Researcher: An arginine projects from a helix of the Actinoplanes acyl dehydratase into the site our nanobody covers.

The target sequence is MSLVREQKIELPDMIAYAGATWDWHKLHYDADYLRERGLDRPVVDGQVFGAYLAIALREWFGPDAVITALSFRFKSLVFAGETIRCVGTVVREEAGTVDVDLRVEVVEGGRIAVAPASATLTLP

The starting nanobody is QLQLVESGGGLVQAGGSMRLSCAASGTFDIFFAGWHRQAPGKQRELVAKIVDGEATVDDSVKGRFTISRDNTKNTVYLQMNSLKVEDTAVYYCAALTYRRSLRDYWGQGTQVTVSS

In silico complex, binder last:
Amino acid sequence: MSLVREQKIELPDMIAYAGATWDWHKLHYDADYLRERGLDRPVVDGQVFGAYLAIALREWFGPDAVITALSFRFKSLVFAGETIRCVGTVVREEAGTVDVDLRVEVVEGGRIAVAPASATLTLP
Amino acid sequence: QLQLVESGGGLVQAGGSMRLSCAASGTFDIFFAGWHRQAPGKQRELVAKIVDGEATVDDSVKGRFTISRDNTKNTVYLQMNSLKVEDTAVYYCAALTYRRSLRDYWGQGTQVTVSS
């Protein structure tokens, strides 16, 4: 079974995240600031990928699985309107504990947004 | 905290060459590195950038300027060839980093003066 979850990230999603975390850096919304840097779309906050990976893990392993560790390294900018693909591989399963290697790909252009990444879960 | 320090500016004759350096203090992942310039009475403009390893220069300097990065020295370079009087400006380096969130940093600037 492939552990894959795709989601298109739209500007409303980014605004909701900024409101929830109170992180309003101009890179996430300000057109003039972006233009000065030669960027034409708002930049997705790199911390949001922790939330997307956690959602994917919960979908894959069920609502009763407990994420006991999650780590990730942001590798590439992601822009509003792009589609991310969370990918997981079970690398160890032992005594109700699961270790998962993870990455986040950007479908448009085929680049890696998050790598390396990993999680440990405890299953019921 | 990341600090960016520019060096290499000064006076140069038209047609000459100059290499600017931007040294970054600290061990941060850098996702954007760029050189900007501001001529007297003008708005600051992007000259060259590296985004996720991809180098791009503004059309006004294409073929004359090259941006490069040395990750082992944590340094970004702007090689400027065939300099024109119109290239006279304060040159700033800038970087986007990620640690807990994306952060934007600017250097103090270095003057480049091209004389005829």

Modeller: That is target Arg37, numbering each chain sequentially rather than by an antibody scheme. Every structure and outcome here is predicted, not measured.

Researcher: Binder Phe32, in CDR1, rests against that arginine. Suppose F32Y is introduced. What happens to binding?

Modeller: It is predicted to improve, so F32Y enters the running best. Tyr32 keeps the contact, reaches target Leu39 and hydrogen-bonds to the Arg37 backbone. Its hydroxyl probably anchors the ring.

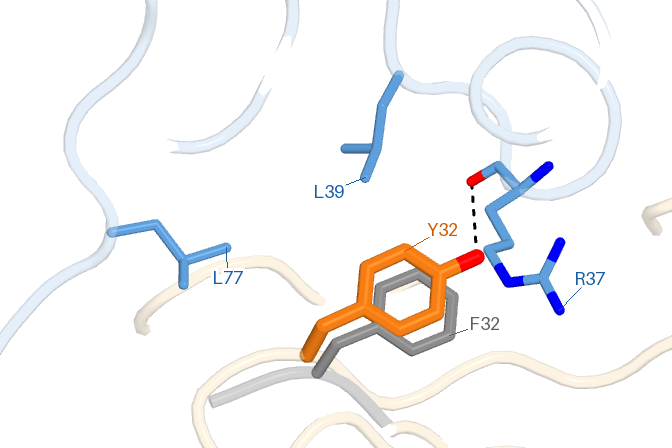
F32Y beside target Arg37, Leu39 and Leu77, with the old side chain gray, the new one orange and target residues blue. Each close-up shows one of several predicted models, with close polar atoms joined by dashes; only those that persist from model to model count as bonds in the text.

Researcher: Binder Arg103, in CDR3, grazes target His25. Up, down or flat for R103K?

Modeller: Flat, by prediction, so Arg103 stays. Lysine finds no lasting contact, suggesting a peripheral position.

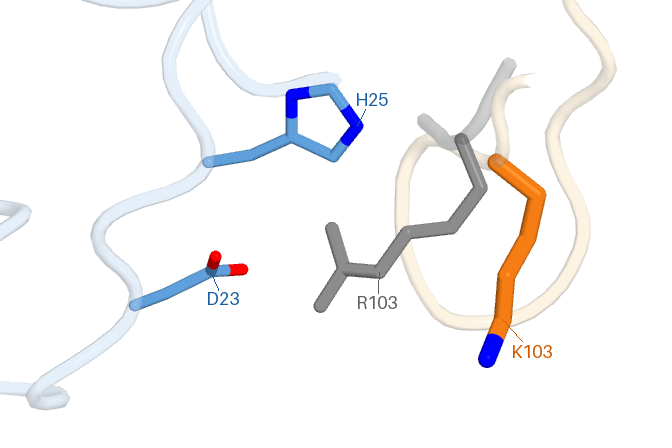
R103K with target Asp23 and His25.

Researcher: CDR3's Tyr98 lies against target Gly46, Gln47 and Phe74, hydrogen-bonding to the Gln47 backbone. Is the binder improved by Y98F?

Modeller: It appears not; predicted binding holds level, and Tyr98 stays. Phenylalanine keeps those neighbours without the hydrogen bond, so the hydroxyl seems dispensable.

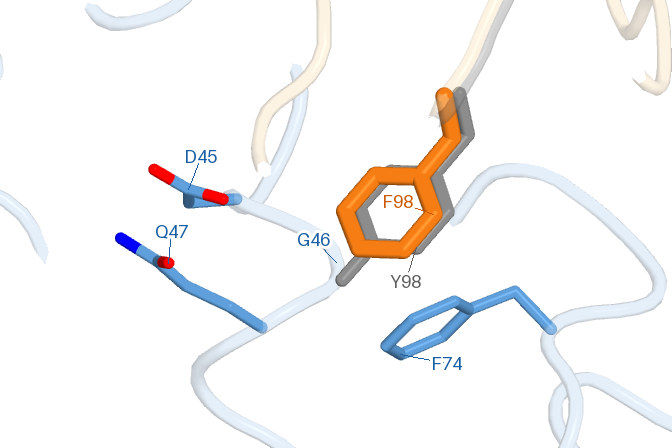
Y98F with target Gly46, Gln47 and Phe74.

Researcher: CDR2's Val51 brushes target Leu39, Leu77 and Phe79. Is V51Q harmful or helpful?

Modeller: Neither, in the model, so Val51 remains. Glutamine only skims target Gly38, Leu39 and Phe79, while binder Lys49 loses its packing against Gly38. Such light contacts probably contribute little.

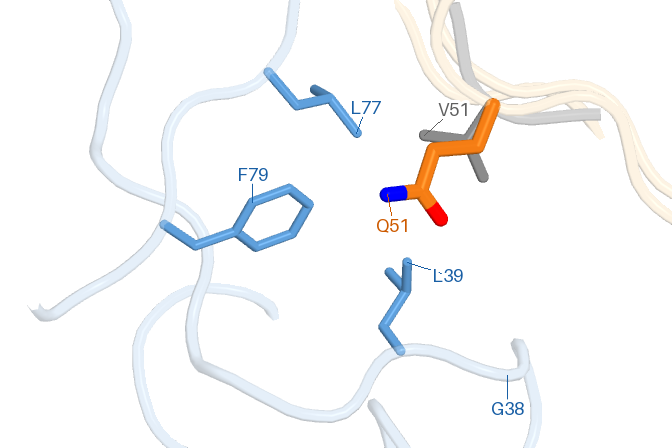
V51Q with target Gly38, Leu39, Leu77 and Phe79.

Researcher: CDR2's Asp52 touches target Ser76 and hydrogen-bonds to the Leu77 backbone. In which direction does D52N push binding?

Modeller: Upward, as computed, and D52N joins the running best. Asparagine keeps both interactions and also nestles against Leu77, while binder Val51 settles onto target Leu39 and Phe79. A neutral amide may be easier to bury against this loop than a charged carboxylate.

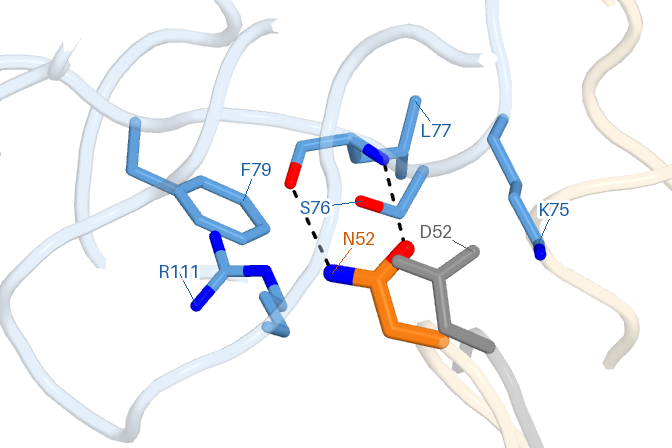
D52N with target Ser76, Leu77 and Phe79.

Researcher: Binder Tyr32 and Asn52 now bond to the target backbone at Arg37 and Leu77. After Y32F+N52L, does the nanobody bind more or less avidly?

Modeller: Far less avidly, the model predicts, so neither is kept. Phe32 still touches target Arg37 and Leu39, and Leu52 shifts to target Phe79 and Arg111. Both hydrogen bonds vanish, a plausible cause, though this round cannot apportion the loss.

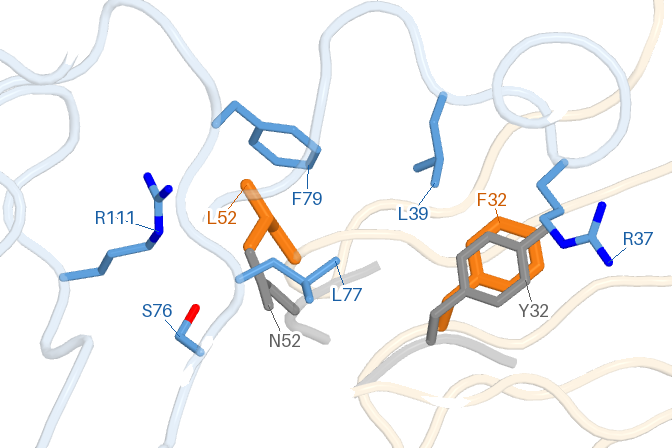
Y32F+N52L with target Arg37, Leu39, Leu77, Phe79 and Arg111.

Researcher: CDR2's Thr56 has no stable target contact, while binder Tyr98 meets target Gly46, Gln47 and Phe74. What would T56S+Y98F do?

Modeller: Little change is expected, and the running best stands. Ser56 also stays clear of the target, and Phe98 preserves the ring contacts, which again seem sufficient.

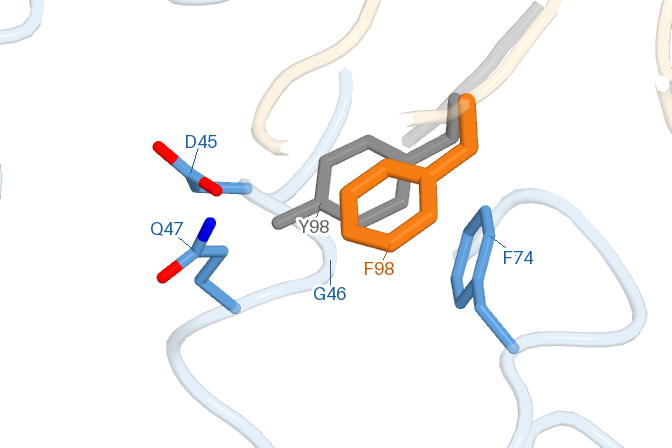
The Y98F substitution of this pair, with target Gly46, Gln47 and Phe74.

Researcher: CDR3's Leu102 sits against target Leu27 and Val43. Up, down or flat for L102V?

Modeller: The prediction is flat, so leucine stays. Valine touches target Phe74 instead, perhaps trading one modest hydrophobic contact patch for another.

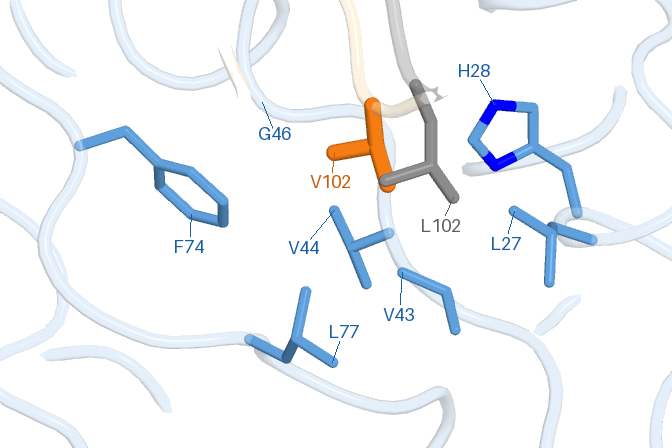
L102V with target Leu27, Val43 and Phe74.

Researcher: Binder Tyr32 covers target Arg37 and Leu39, and binder Tyr98 bonds to target Gln47. Does Y32G+Y98F improve the binder?

Modeller: It appears not; predicted binding worsens, and the pair is dropped. Gly32 makes no persistent contact, while Phe98 retains target Gly46 and Phe74 but loses Gln47. Since Y98F is neutral in earlier rounds, removing the Tyr32 side chain is the likelier cause.

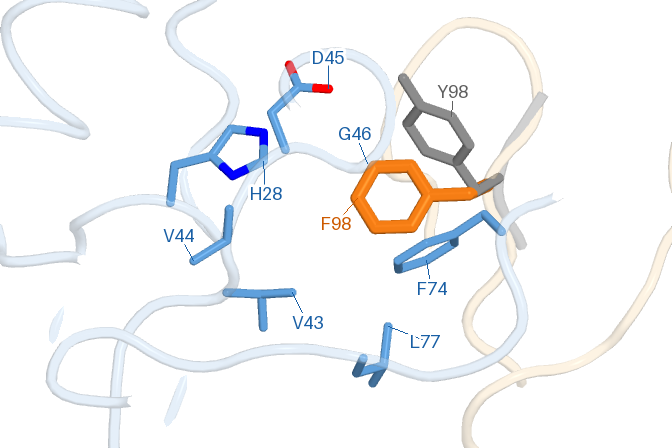
The Y98F substitution of this pair, with target Asp45, Gly46 and Phe74.

Researcher: CDR3's Arg99 has no regular partner on the target. Is R99Y harmful or helpful?

Modeller: Neither, according to the prediction, and Arg99 remains. Tyrosine finds no partner either, so this side chain probably lies outside the interface.

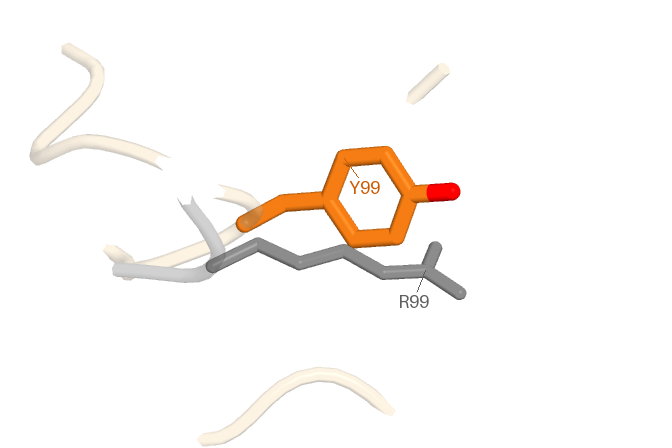
R99Y, with no target residue near enough to draw.

Researcher: Binder Tyr32 holds the backbone of target Arg37 and leans on Leu39. Which way does Y32D push binding?

Modeller: Sharply downward in the model, so tyrosine stays. Asp32 forms a salt bridge with Arg37, and binder Asn52, Leu96 and Asp104 gain contacts, but the ring's packing and the backbone hydrogen bond disappear. Charge pairing apparently cannot replace them.

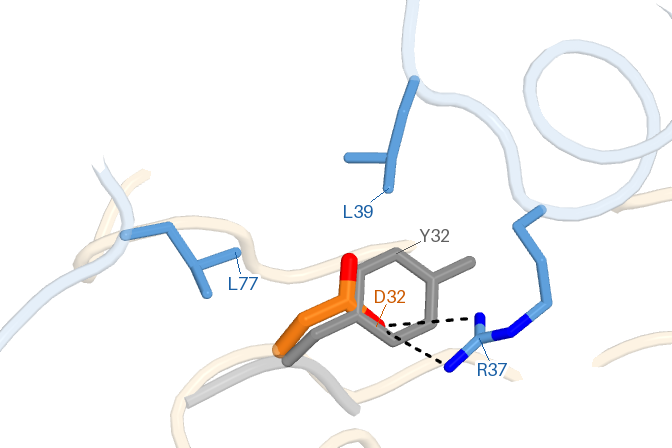
Y32D with target Arg37, Leu39 and Leu77.

Researcher: In CDR3, Leu102 touches target Leu27 and Val43, while Asp104 hydrogen-bonds to target Tyr33 and salt-bridges Arg37. After L102F+D104Y, is binding more or less avid?

Modeller: More avid, by prediction, and both enter the running best. Phe102 spreads across target Leu27, His28, Val43, Asp45, Phe74 and Leu77, its backbone bonding to His25. Tyr104 lies along Arg37 and hydrogen-bonds to its backbone. Nearby contacts shift, with binder framework residues His36 and Leu46 now meeting target Arg37 and Gly38. Better filling of a largely hydrophobic pocket may explain the gain, but this round does not separate the substitutions.

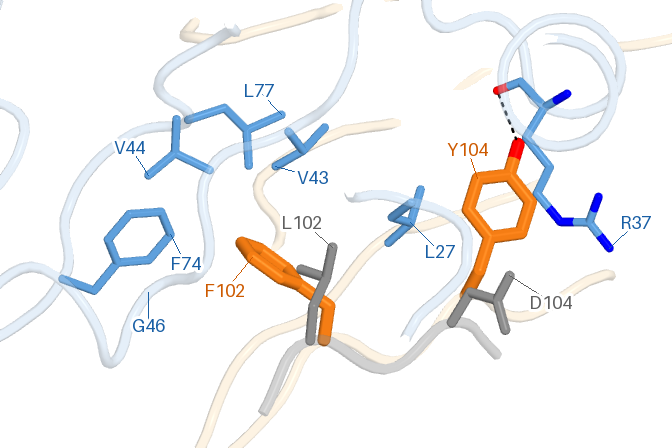
L102F+D104Y with target Leu27, Arg37, Val43, Phe74 and Leu77.

Researcher: With binder Phe102 in that pocket, suppose F102V is introduced. What happens?

Modeller: Binding is expected to weaken, so Phe102 stays. Valine reaches only target Leu27 and Val43, and binder Tyr32 loses target Gly38. With valine and leucine ranking alike earlier, the pocket seems to reward the larger aromatic ring.

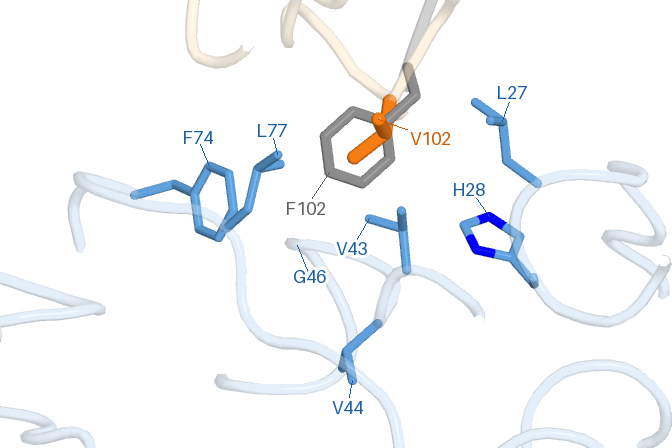
F102V with target Leu27, His28, Val43, Phe74 and Leu77.

Researcher: CDR3's Ser101 makes no sustained target contact. Up, down or flat for S101R?

Modeller: Flat, as modelled, and serine remains. Arginine just reaches target Asp23, probably too loosely for the opposite charges to matter.

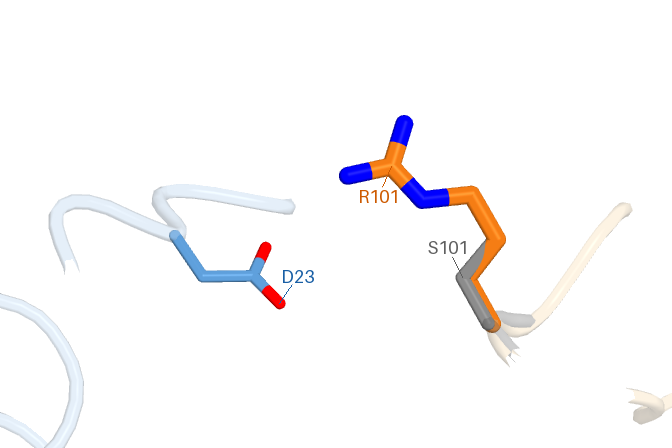
S101R with target Asp23.

Researcher: Binder Tyr104 rests on target Arg37 and bonds to its backbone. Is Y104E an improvement?

Modeller: It appears not; computed binding is about the same, so Tyr104 stays. Glutamate salt-bridges Arg37 and hydrogen-bonds to target Tyr33, as aspartate does, and neighbouring contacts shift back. Either way of engaging the arginine seems to serve, pointing to Phe102 as the main source of the paired gain.

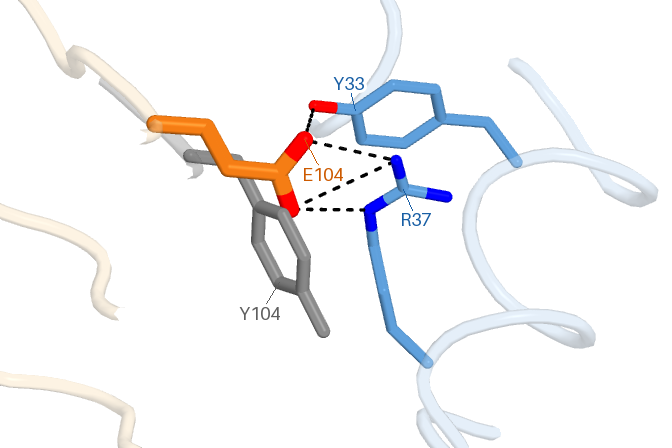
Y104E with target Tyr33 and Arg37.

Researcher: Binder Asn52 now touches target Ser76, Leu77 and Arg111, still bonding to the Leu77 backbone. Is N52G harmful or helpful?

Modeller: Harmful, the prediction says, and asparagine is retained. Glycine holds none of those contacts, and its flexibility may also loosen CDR2.

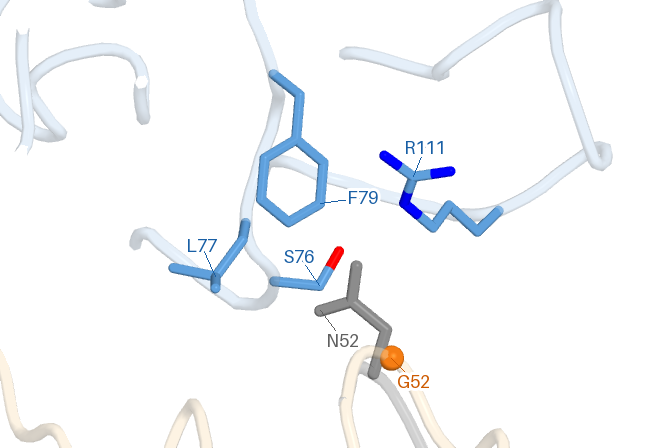
N52G with target Ser76, Leu77, Phe79 and Arg111.

Researcher: Binder Tyr98 hydrogen-bonds to target Gln47, and binder Tyr104 to the target's Arg37 backbone. Where does Y98F+Y104R push binding?

Modeller: Steeply downward, as computed, so the running best stands. Phe98 loses its hydrogen bonding but keeps its packing, while Arg104 brings a positive charge against Arg37. Repulsion is the likely cause, given that Y98F is tolerated elsewhere, although Y104R is not assessed alone.

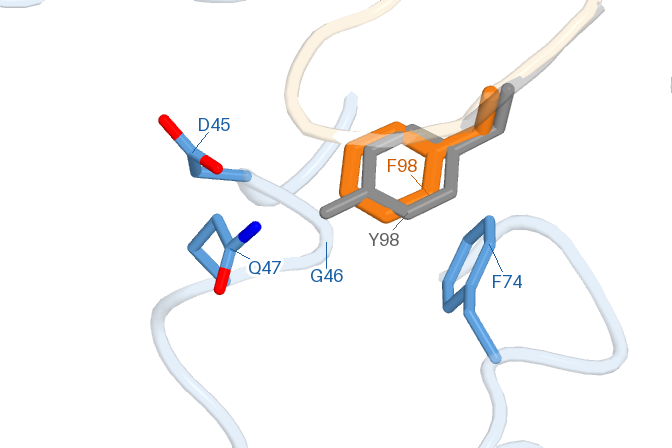
The Y98F substitution of this pair, with target Gly46, Gln47 and Phe74.

Researcher: Binder Phe102 fills the pocket around target Val43, and binder Tyr104 flanks target Arg37. After F102M+Y104I, does the nanobody bind more or less avidly?

Modeller: Less avidly, by prediction, and neither is adopted. Met102 touches only target Val43 and Phe74. Ile104 meets target Leu27, Tyr33 and Arg37 without a hydrogen bond, and binder Lys49 loses a salt bridge to target Asp40. Poorer pocket filling and lost polar contacts could both contribute.

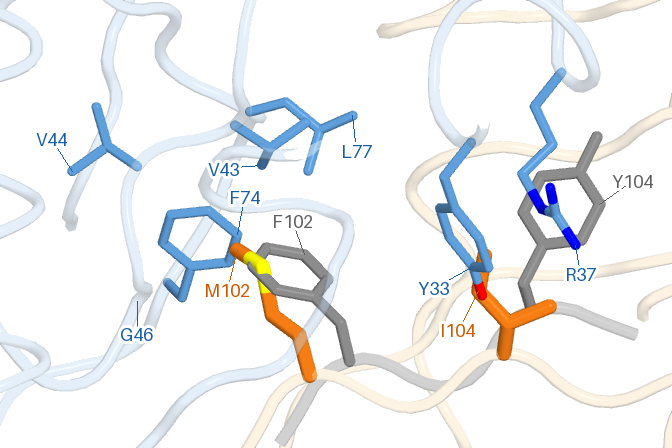
F102M+Y104I with target Tyr33, Arg37, Val43 and Phe74.

Researcher: Which variant ranks highest overall?

Modeller: F32Y+D52N+L102F+D104Y, which has a confidently modelled interface and is predicted to bind far better than the start.

Its sequence is QLQLVESGGGLVQAGGSMRLSCAASGTFDIFYAGWHRQAPGKQRELVAKIVNGEATVDDSVKGRFTISRDNTKNTVYLQMNSLKVEDTAVYYCAALTYRRSFRYYWGQGTQVTVSS

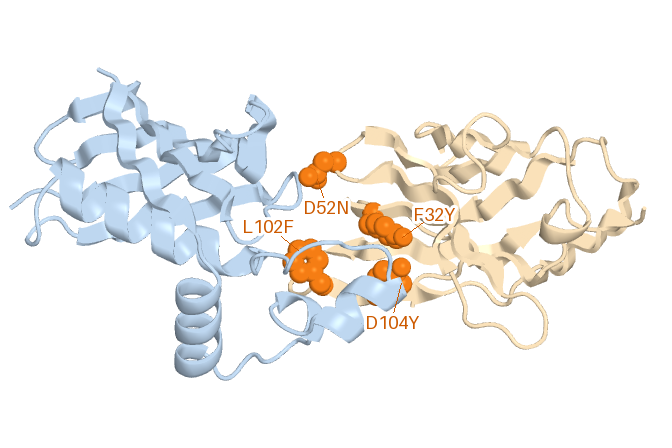
The final complex, with the target pale blue, the binder pale orange and side chains that differ from the start as orange spheres.

Researcher: What does this target want from a binder?

Modeller: The predictions favor close packing combined with hydrogen bonds to the target's backbone. On the binder, that means tyrosine at 32 for target Arg37, asparagine at 52 for target Leu77, and phenylalanine at 102 for the pocket lined by target Leu27, Val43 and Phe74. Binder position 104 accepts tyrosine or glutamate beside Arg37, and 98 accepts tyrosine or phenylalanine. Binder Asp29 pairs with target Arg73, and binder Phe31 covers target Phe74 through Leu77, though no substitution tests their importance.

The substitutions at binder positions 51, 56, 99, 101 and 103 make little predicted difference. The predictions argue against removing the ring at 32, even for a salt bridge, giving up the hydrogen bond at 52, shrinking 102, or placing a positive charge at 104 next to the target's arginine.